The target is a papain-like peptidase C1A domain from an Onchocercidae worm: MPEGDEMQLQEALANIGPISVAVDARYLSLYDRGIFTRANCSSEELDHGVLVVGYGTEEVRGKNLDYWIVKNSWGKDWGENGYFRLARNKKNMCGIASAASYPIVPKEMIMSLMD

The starting binder is a nanobody, numbered sequentially rather than by an antibody scheme: QVQLVESGGGLVQAGGSLRLSCAVSGRTFSINAVGWFRQAPGKEREFVATILARVPFTLYADSVKGRFTISRDTAKNMVFLQMNSLKIEDTALYYCAVVVRARYYTLRGTSEADYWGQGTQVTVSS

Predicted starting complex, target first:
Amino acid sequence: MPEGDEMQLQEALANIGPISVAVDARYLSLYDRGIFTRANCSSEELDHGVLVVGYGTEEVRGKNLDYWIVKNSWGKDWGENGYFRLARNKKNMCGIASAASYPIVPKEMIMSLMD
Amino acid sequence: QVQLVESGGGLVQAGGSLRLSCAVSGRTFSINAVGWFRQAPGKEREFVATILARVPFTLYADSVKGRFTISRDTAKNMVFLQMNSLKIEDTALYYCAVVVRARYYTLRGTSEADYWGQGTQVTVSS
């Protein structure tokens, strides 16, 4: 499920480091700053590779909004110095967790190693 | 544990520049983000800038954007805040802080910080 995929991506990022993913980038050309949220961004029609480098949470208008920190390849003049922040835990926004390139480690294996 | 020691504060005229340094020691491999905060007399401690430990992604408070630059020297375990075009309202005690929790967090709020330095005073005169 999209939420489960995003949690797995978050765990992979914490354990492995930056993760190569694909996104639907059709609406990103006009992105300037802030947390990108787009209801009609596709989780299935992925057309652009990017690098997920972090995540966080920010209070916006009294609500906590989770986000991914994503490095783009459109130069430092685009977005937030070449990065963008993408809504996280919002139904796999733009397919951020759909085509991640990283080893999948079963949850039970991770928990066993932590014992 | 992580220890933080700020330096580089002082008295400077408006329009001038200062460079603050934060020496980081201890379990530095566990650090996820480093940030600068400041506290003016009678005010709450407020966010100034942050940088992720593993990539050079940075965030700045709107009030300092374009004037301040956060950077790091990972080989020396140093984080810097270059402050240009200083204004009287930049007068404050400046703190370095870090996040070490296992979650991959940026550092924007005081509650997110795990360790703090003692602070270094910056005073901007007219």
């Amino acid at each position: 499920m999209p939420e489960g995929d995003e949690m797995q991506l978050q765990e992979a990022l914490a354990n492995i480091g930056p993760i190569s993913v694909a996104v639907d980038a059709r609406y990103l050309s006009l992105y300037d700053r802030g947390i990108f949220t787009r209801a009609n961004c596709s989780s299935e029609e992925l057309d652009h590779g990017v690098l997920v480098v972090g995540y966080g949470t920010e209070e916006v208008r009294g609500k906590n909004l989770d986000y991914w920190i994503v490095k783009n390849s459109w130069g430092k003049d685009w977005g937030e110095n070449g990065y963008f922040r993408l809504a996280r835990n919002k139904k796999n926004m733009c397919g951020i967790a759909s085509a991640a390139s990283y080893p999948i480690v079963p949850k039970e294996m991770i928990m066993s190693l932590m014992d | 544990q992580v220890q933080l020691v700020e330096s580089g504060g002082g008295l400077v005229q408006a329009g001038g520049s200062l460079r603050l340094s934060c020496a980081v020691s201890g379990r530095t491999f566990s650090i996820n983000a480093v940030g600068w905060f400041r506290q003016a007399p009678g005010k709450e401690r407020e966010f100034v800038a942050t940088i992720l430990a593993r990539v050079p992604f940075t965030l700045y408070a709107d009030s300092v954007k374009g004037r301040f630059t956060i950077s790091r020297d990972t080989a020396k375990n140093m984080v810097f805040l270059q402050m240009n075009s200083l204004k009287i309202e930049d007068t404050a005690l400046y703190y370095c802080a870090v996040v070490v929790r296992a979650r991959y967090y940026t550092l924007r709020g005081t509650s997110e910080a795990d360790y703090w330095g003692q602070g270094t005073q910056v005073t901007v005169s007219s």

The site centres on the target's beta strands. From the nanobody's CDR2 loop, V55 meets target V53, and F57 lies against target I69, Y83 and R85. From CDR3, Y105 rests on target Y55, and R108 forms a salt bridge with target E58.

All structures and outcomes here come from a prediction model, and real binding may differ. Each round changes the incumbent, the best design so far, and is compared with it. Residues are the binder's unless marked as the target's.

## Round 1

L52V/R108V/E112T alters a leucine grazing target V53 and I69, the salt-bridging arginine, and a glutamate with no steady contact. The variant ranks worse. The model cannot place it reliably, perhaps partly because valine cannot pair with target E58.

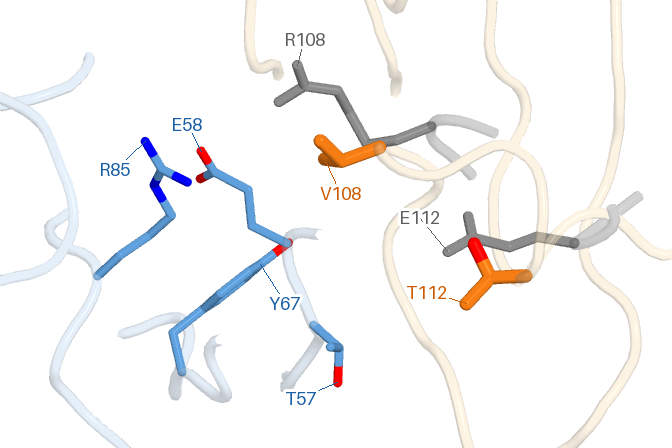
R108V and E112T near target T57, E58, Y67 and R85, with old side chains gray, new ones orange and target residues blue. Here and below, any dashes link polar atoms that lie close in one sampled model; the text goes by what most predictions agree on, which may be fewer bonds.

## Round 2

In T58H/T106S, T58 has no steady partner, while T106 brushes target Y55, G56, Y67 and I69. This design is predicted to bind more tightly and becomes the incumbent.

The pose shifts. H58 meets target N81, and S106 makes a backbone-to-backbone hydrogen bond with target Y55. Elsewhere, L59 reaches target R85, Y104 reaches target G17, and D62 forms a salt bridge with target R33. Shedding threonine's methyl may let CDR3 approach the strand, though either change could be responsible.

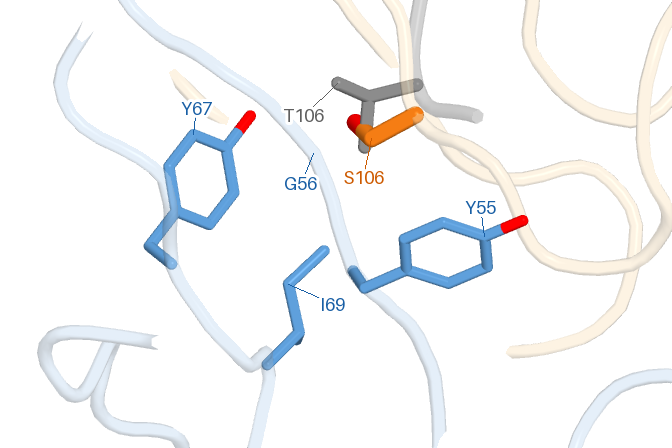
T106S beside target Y55, G56, Y67 and I69.

## Round 3

F57W/L59R replaces the phenylalanine on target I69, Y83 and R85, and the leucine on target R85. The predicted loss is large, with no dependable pose. Tryptophan may be too bulky, and arginine would face a like charge.

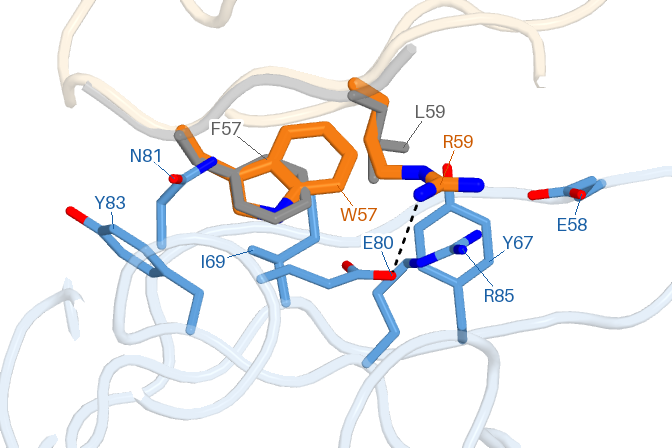
F57W and L59R with target I69, Y83, R85 and neighbours.

## Round 4

F57H/Y104F alters two aromatics: F57, and Y104, which lies against target L13, G17 and P18 while hydrogen-bonding backbone to backbone with target Y55. The calculation strongly disfavors it. With the pose uncertain, either the more polar ring at 57 or the missing hydroxyl at 104 could be at fault.

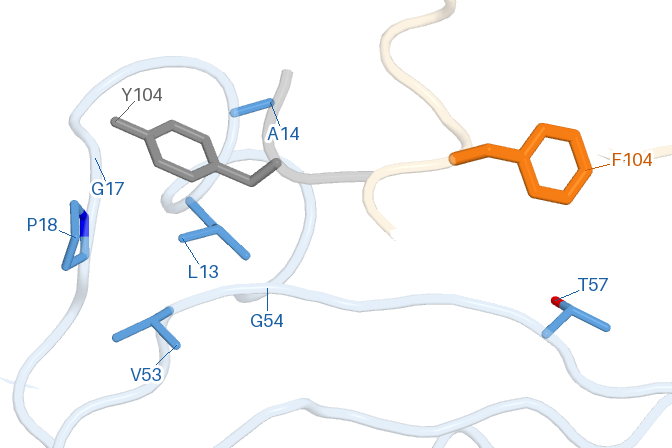
Y104F, overlaid on the earlier pose, near target L13, G17 and P18.

## Round 5

A102S/Y105K/G109S changes an alanine skimming target Y55, a tyrosine against target Y55 and G56, and a glycine without steady contacts. The result is a predicted gain, and all three carry forward.

K105 still rests on target Y55, so a ring seems unnecessary here. S102 and S109 lightly touch target Y55 and T57, respectively. E112 gains a hydrogen bond to target T57's backbone, while D62 loses its salt bridge. CDR3 may sit better along the strand.

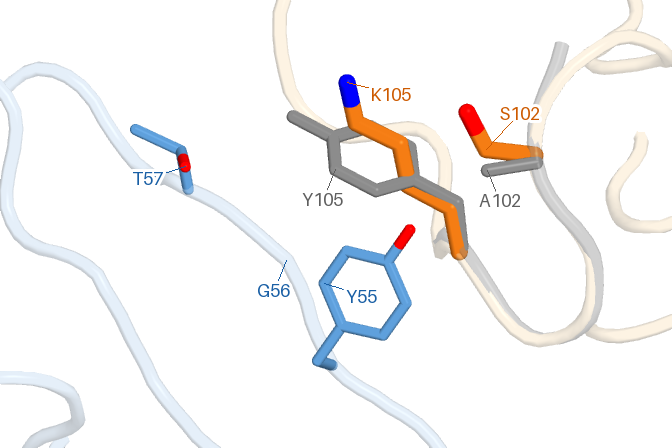
Y105K and A102S beside target Y55, G56 and T57.

## Round 6

P56I/F57N/L59P reworks CDR2, where P56 grazes target Y83 and the other two share target R85. It ranks far worse and finds no convincing placement. Asparagine offers little nonpolar surface, and relocating a proline may distort the loop.

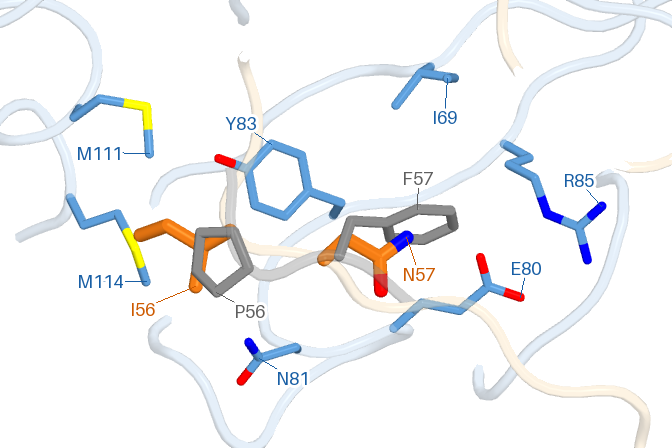
F57N and P56I near target I69, N81, Y83 and R85.

## Round 7

Y104M/K105L/E112F replaces the tyrosine by target P18, the lysine on target Y55, and the glutamate bonded to target T57. Predicted binding is much weaker, and the pose is unresolved. All three new side chains are nonpolar, probably a poor match for exposed target backbone.

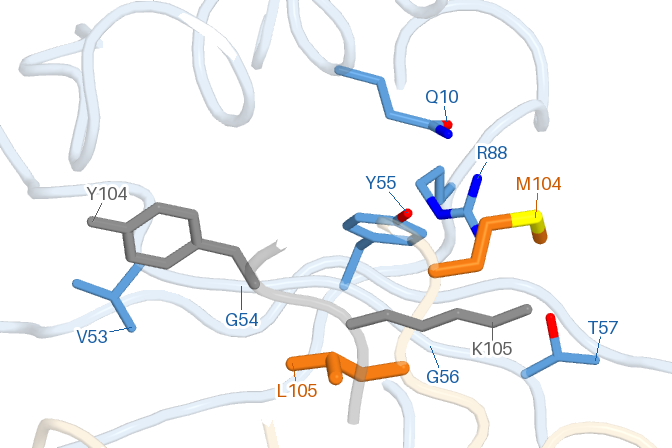
Y104M and K105L, overlaid on the earlier pose, along target V53 to T57.

## Round 8

F57M/S102N/S109N swaps the ring on target I69, Y83 and R85, plus two serines skimming target Y55 and T57. The variant is far inferior by the score.

M57 keeps target I69 and Y83, but both it and L59 lose target R85. The asparagines touch only lightly. V55 and P56 gain target Y83, and Y104 gains target V53, without compensating. A flat ring may be what holds the target arginine.

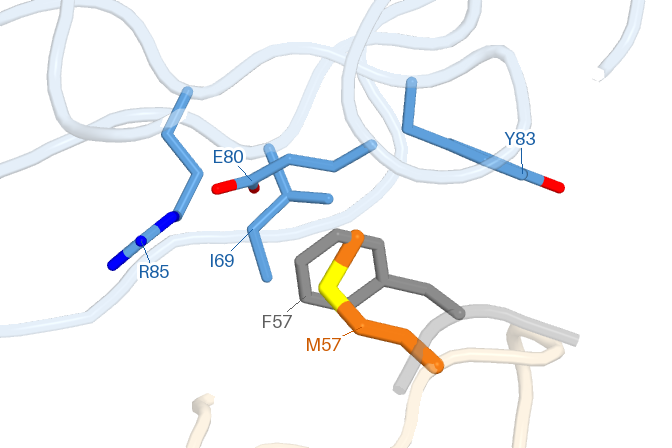
F57M among target I69, E80, Y83 and R85.

## Round 9

K105Y/S106H changes two neighbours on target Y55, one resting against it and one bonded to its backbone. It is heavily disfavored by the calculation, with no trustworthy pose. Earlier incumbents accommodated Y105, so suspicion falls on histidine crowding the strand.

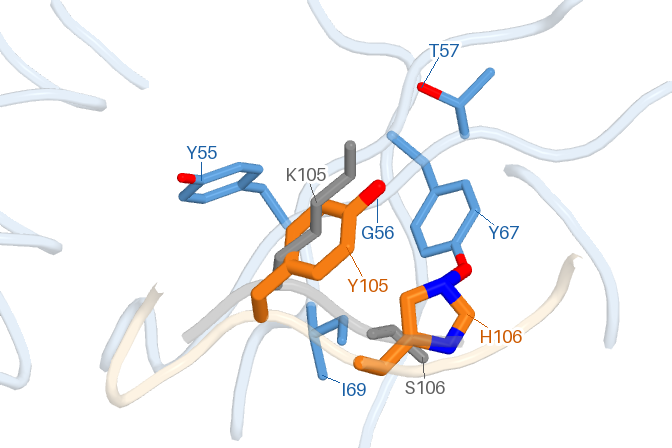
S106H and K105Y near target Y55, Y67 and I69.

## Round 10

V55I/L59H/Y104G alters the contacts with target V53, R85 and the L13/G17/P18 patch, respectively. A large predicted loss follows, and the model settles on no pose. Glycine removes the whole ring and loosens the backbone, a plausible cause.

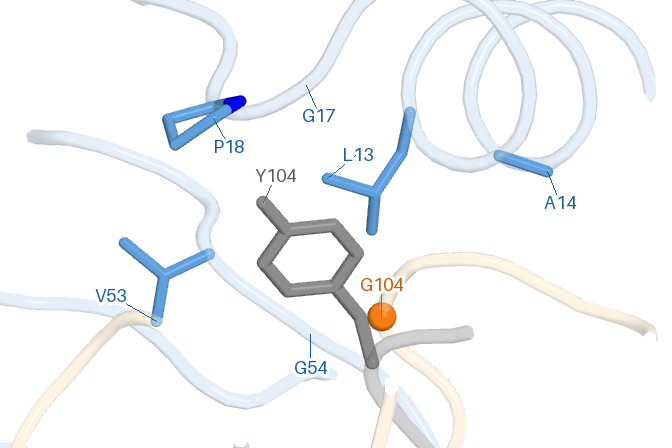
Y104G beside target L13, G17 and P18.

## Round 11

V55K/F57I/L59Q replaces three hydrophobic residues covering target V53, I69, Y83 and R85. The design ranks far worse and cannot be placed reliably. Charged and polar groups probably suit this greasy surface poorly, and isoleucine lacks a flat face.

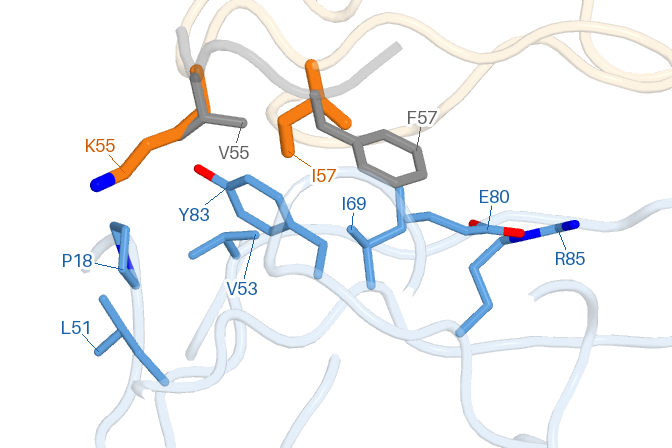
F57I and V55K near target V53, I69, Y83 and R85.

## Round 12

P56L/F57Y changes the proline grazing target Y83 and the neighbouring phenylalanine. It ranks about level, so the incumbent stays.

Y57 keeps all three of phenylalanine's partners and adds hydrogen bonds to target E80 and R85. The L56 backbone bonds to target N81 and Y83. The six-membered ring apparently preserves the fit, while the new bonds may merely replace bonds to water.

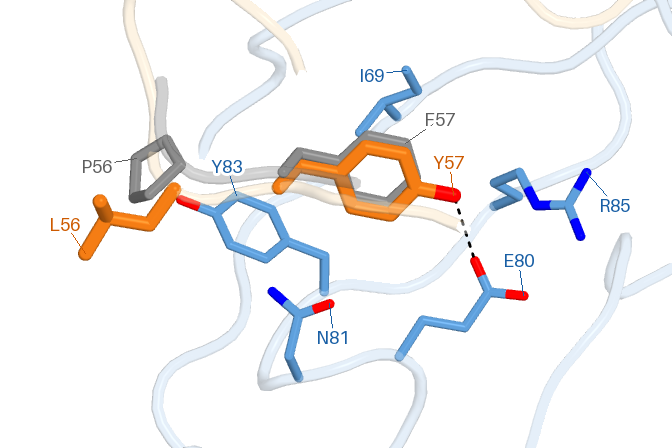
F57Y and P56L with target I69, E80, N81, Y83 and R85.

## Round 13

F57W/L59F enlarges both residues touching target R85. The variant is predicted to bind much more weakly. F59 retains that contact, but W57 keeps only target I69 and Y83, suggesting that the larger rings fit awkwardly.

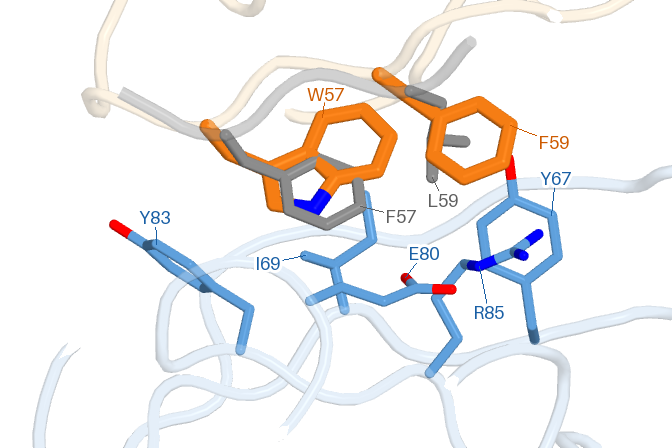
F57W and L59F near target I69, Y83 and R85.

## Round 14

P56I/L59Y/Y104L changes residues next to target Y83, R85 and P18, respectively. The calculation disfavors it by a wide margin. No credible pose emerges to explain why, though leucine may cover tyrosine's patch poorly.

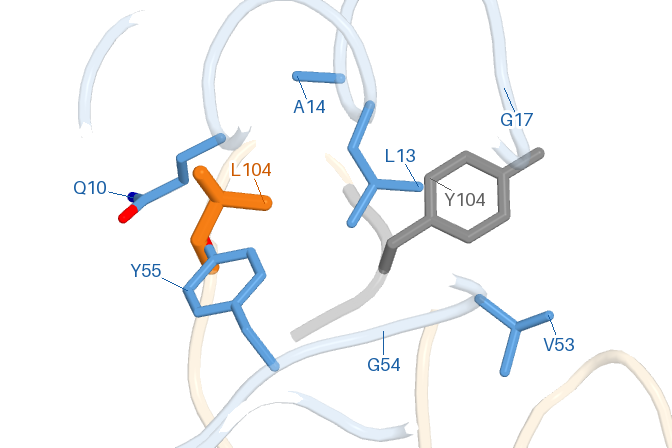
Y104L, overlaid on the earlier pose, near target L13, G17 and V53.

## Round 15

V55L/F57M/Y104T alters the valine on target V53 and the rings on target Y83 and P18. It is markedly inferior by the score, and its placement is uncertain. Removing an aromatic from each loop probably costs too much packing.

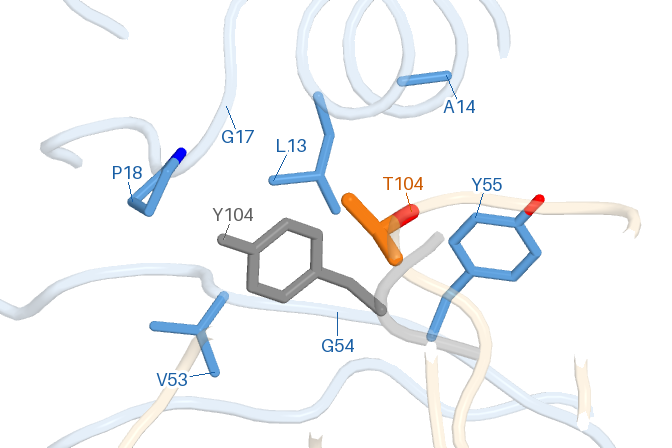
Y104T near target L13, G17 and P18.

## Round 16

K105R/T110E changes the lysine on target Y55 and a threonine with no steady contact. The pair ranks better and becomes the incumbent.

R105 keeps target Y55 and adds a hydrogen bond to target T57, despite the like charge of target R88 nearby. E110 has no steady partner either. Arginine's longer reach is the likelier explanation, though it is not tested alone.

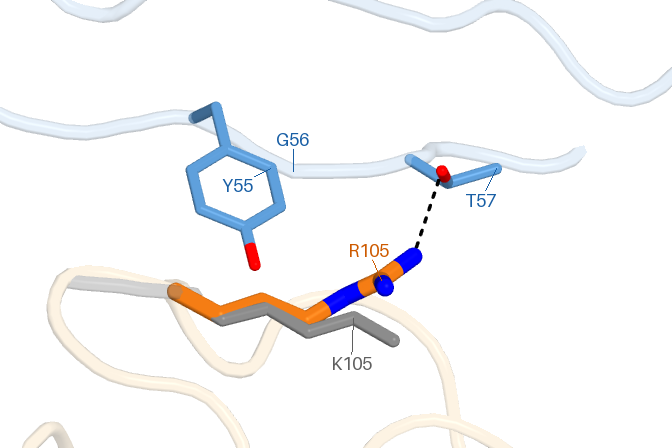
K105R beside target Y55, G56 and T57.

## Round 17

R108N/E112T replaces the arginine paired with target E58 and the glutamate that lies on target G56 and T57, bonding to the latter's backbone. The outcome is a predicted loss.

N108 hydrogen-bonds to target Y67 but gives up the salt bridge, and T112 loses contact. H58 leaves target N81, and S106 and S109 each lose a bond to target backbone. The longer, charged residues seem to brace the wider interface.

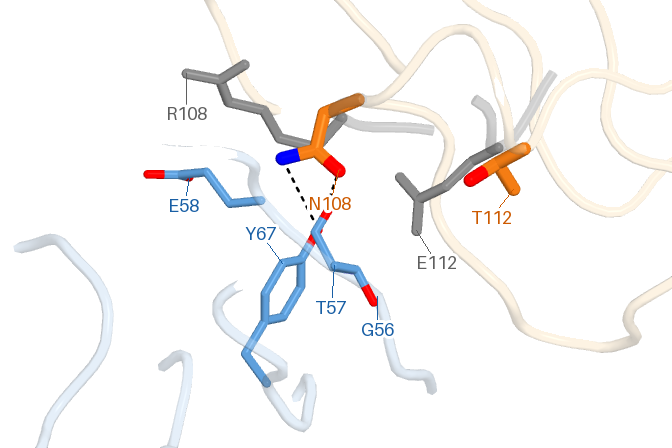
R108N and E112T near target G56, T57, E58 and Y67.

## Round 18

L52M/Y104Q/E112Y changes a leucine brushing target I69, the tyrosine on target L13, G17 and P18, and the glutamate bonded to target T57. It ranks far worse.

M52 touches only lightly. Q104 keeps target L13 and the backbone pairing, and bonds to target V53's backbone, but loses target G17 and P18. Y112 rests on target T57 without a hydrogen bond, and S106 and S109 each lose one. Less ring packing and a thinner polar network probably both matter.

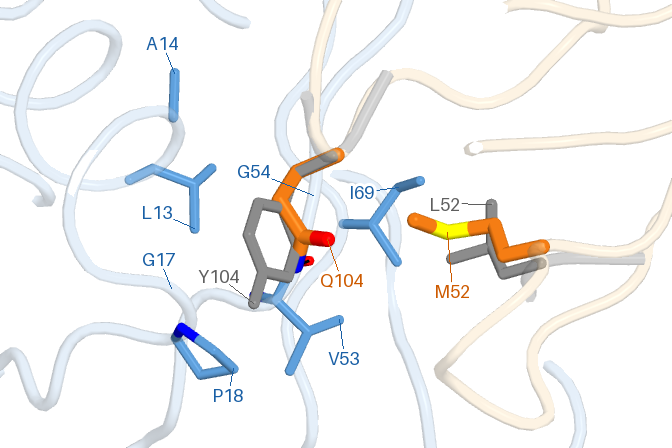
Y104Q and L52M near target L13, G17, P18, V53 and I69.

## What the target wants

The overall best comes from round 16. It carries T58H/A102S/Y105R/T106S/G109S/T110E and ranks far better than the start, with a confidently predicted interface: QVQLVESGGGLVQAGGSLRLSCAVSGRTFSINAVGWFRQAPGKEREFVATILARVPFHLYADSVKGRFTISRDTAKNMVFLQMNSLKIEDTALYYCAVVVRSRYRSLRSESEADYWGQGTQVTVSS

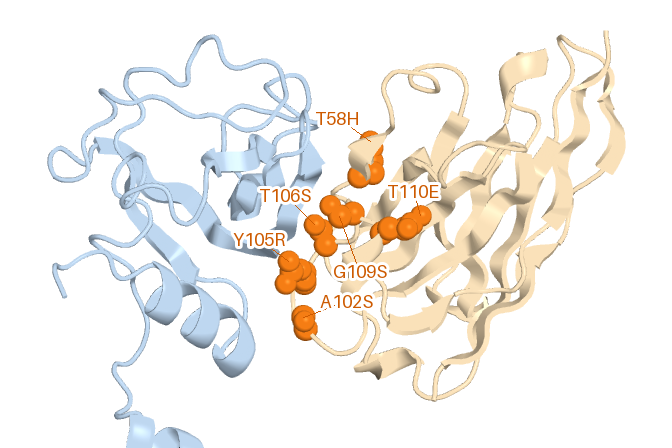
The final complex, with the target pale blue, the binder pale orange and changed side chains as orange spheres.

The predictions favor two aromatic anchors. Position 57 suits phenylalanine, or possibly tyrosine, against target I69, Y83 and R85, flanked by modest hydrophobics V55 and L59, with H58 meeting target N81. Position 104 suits tyrosine over target L13, G17 and P18.

Along target Y55 to E58, they favor polar partners: arginine at 105, small serines at 106 and 109, R108 for the salt bridge and E112 for a hydrogen bond to backbone.

Avoid tryptophan or non-aromatic residues at 57, bulk at 106, and replacing L59, Y104, R108 or E112. Every round that does so fares worse in the calculation, although each combines several changes, leaving individual contributions uncertain.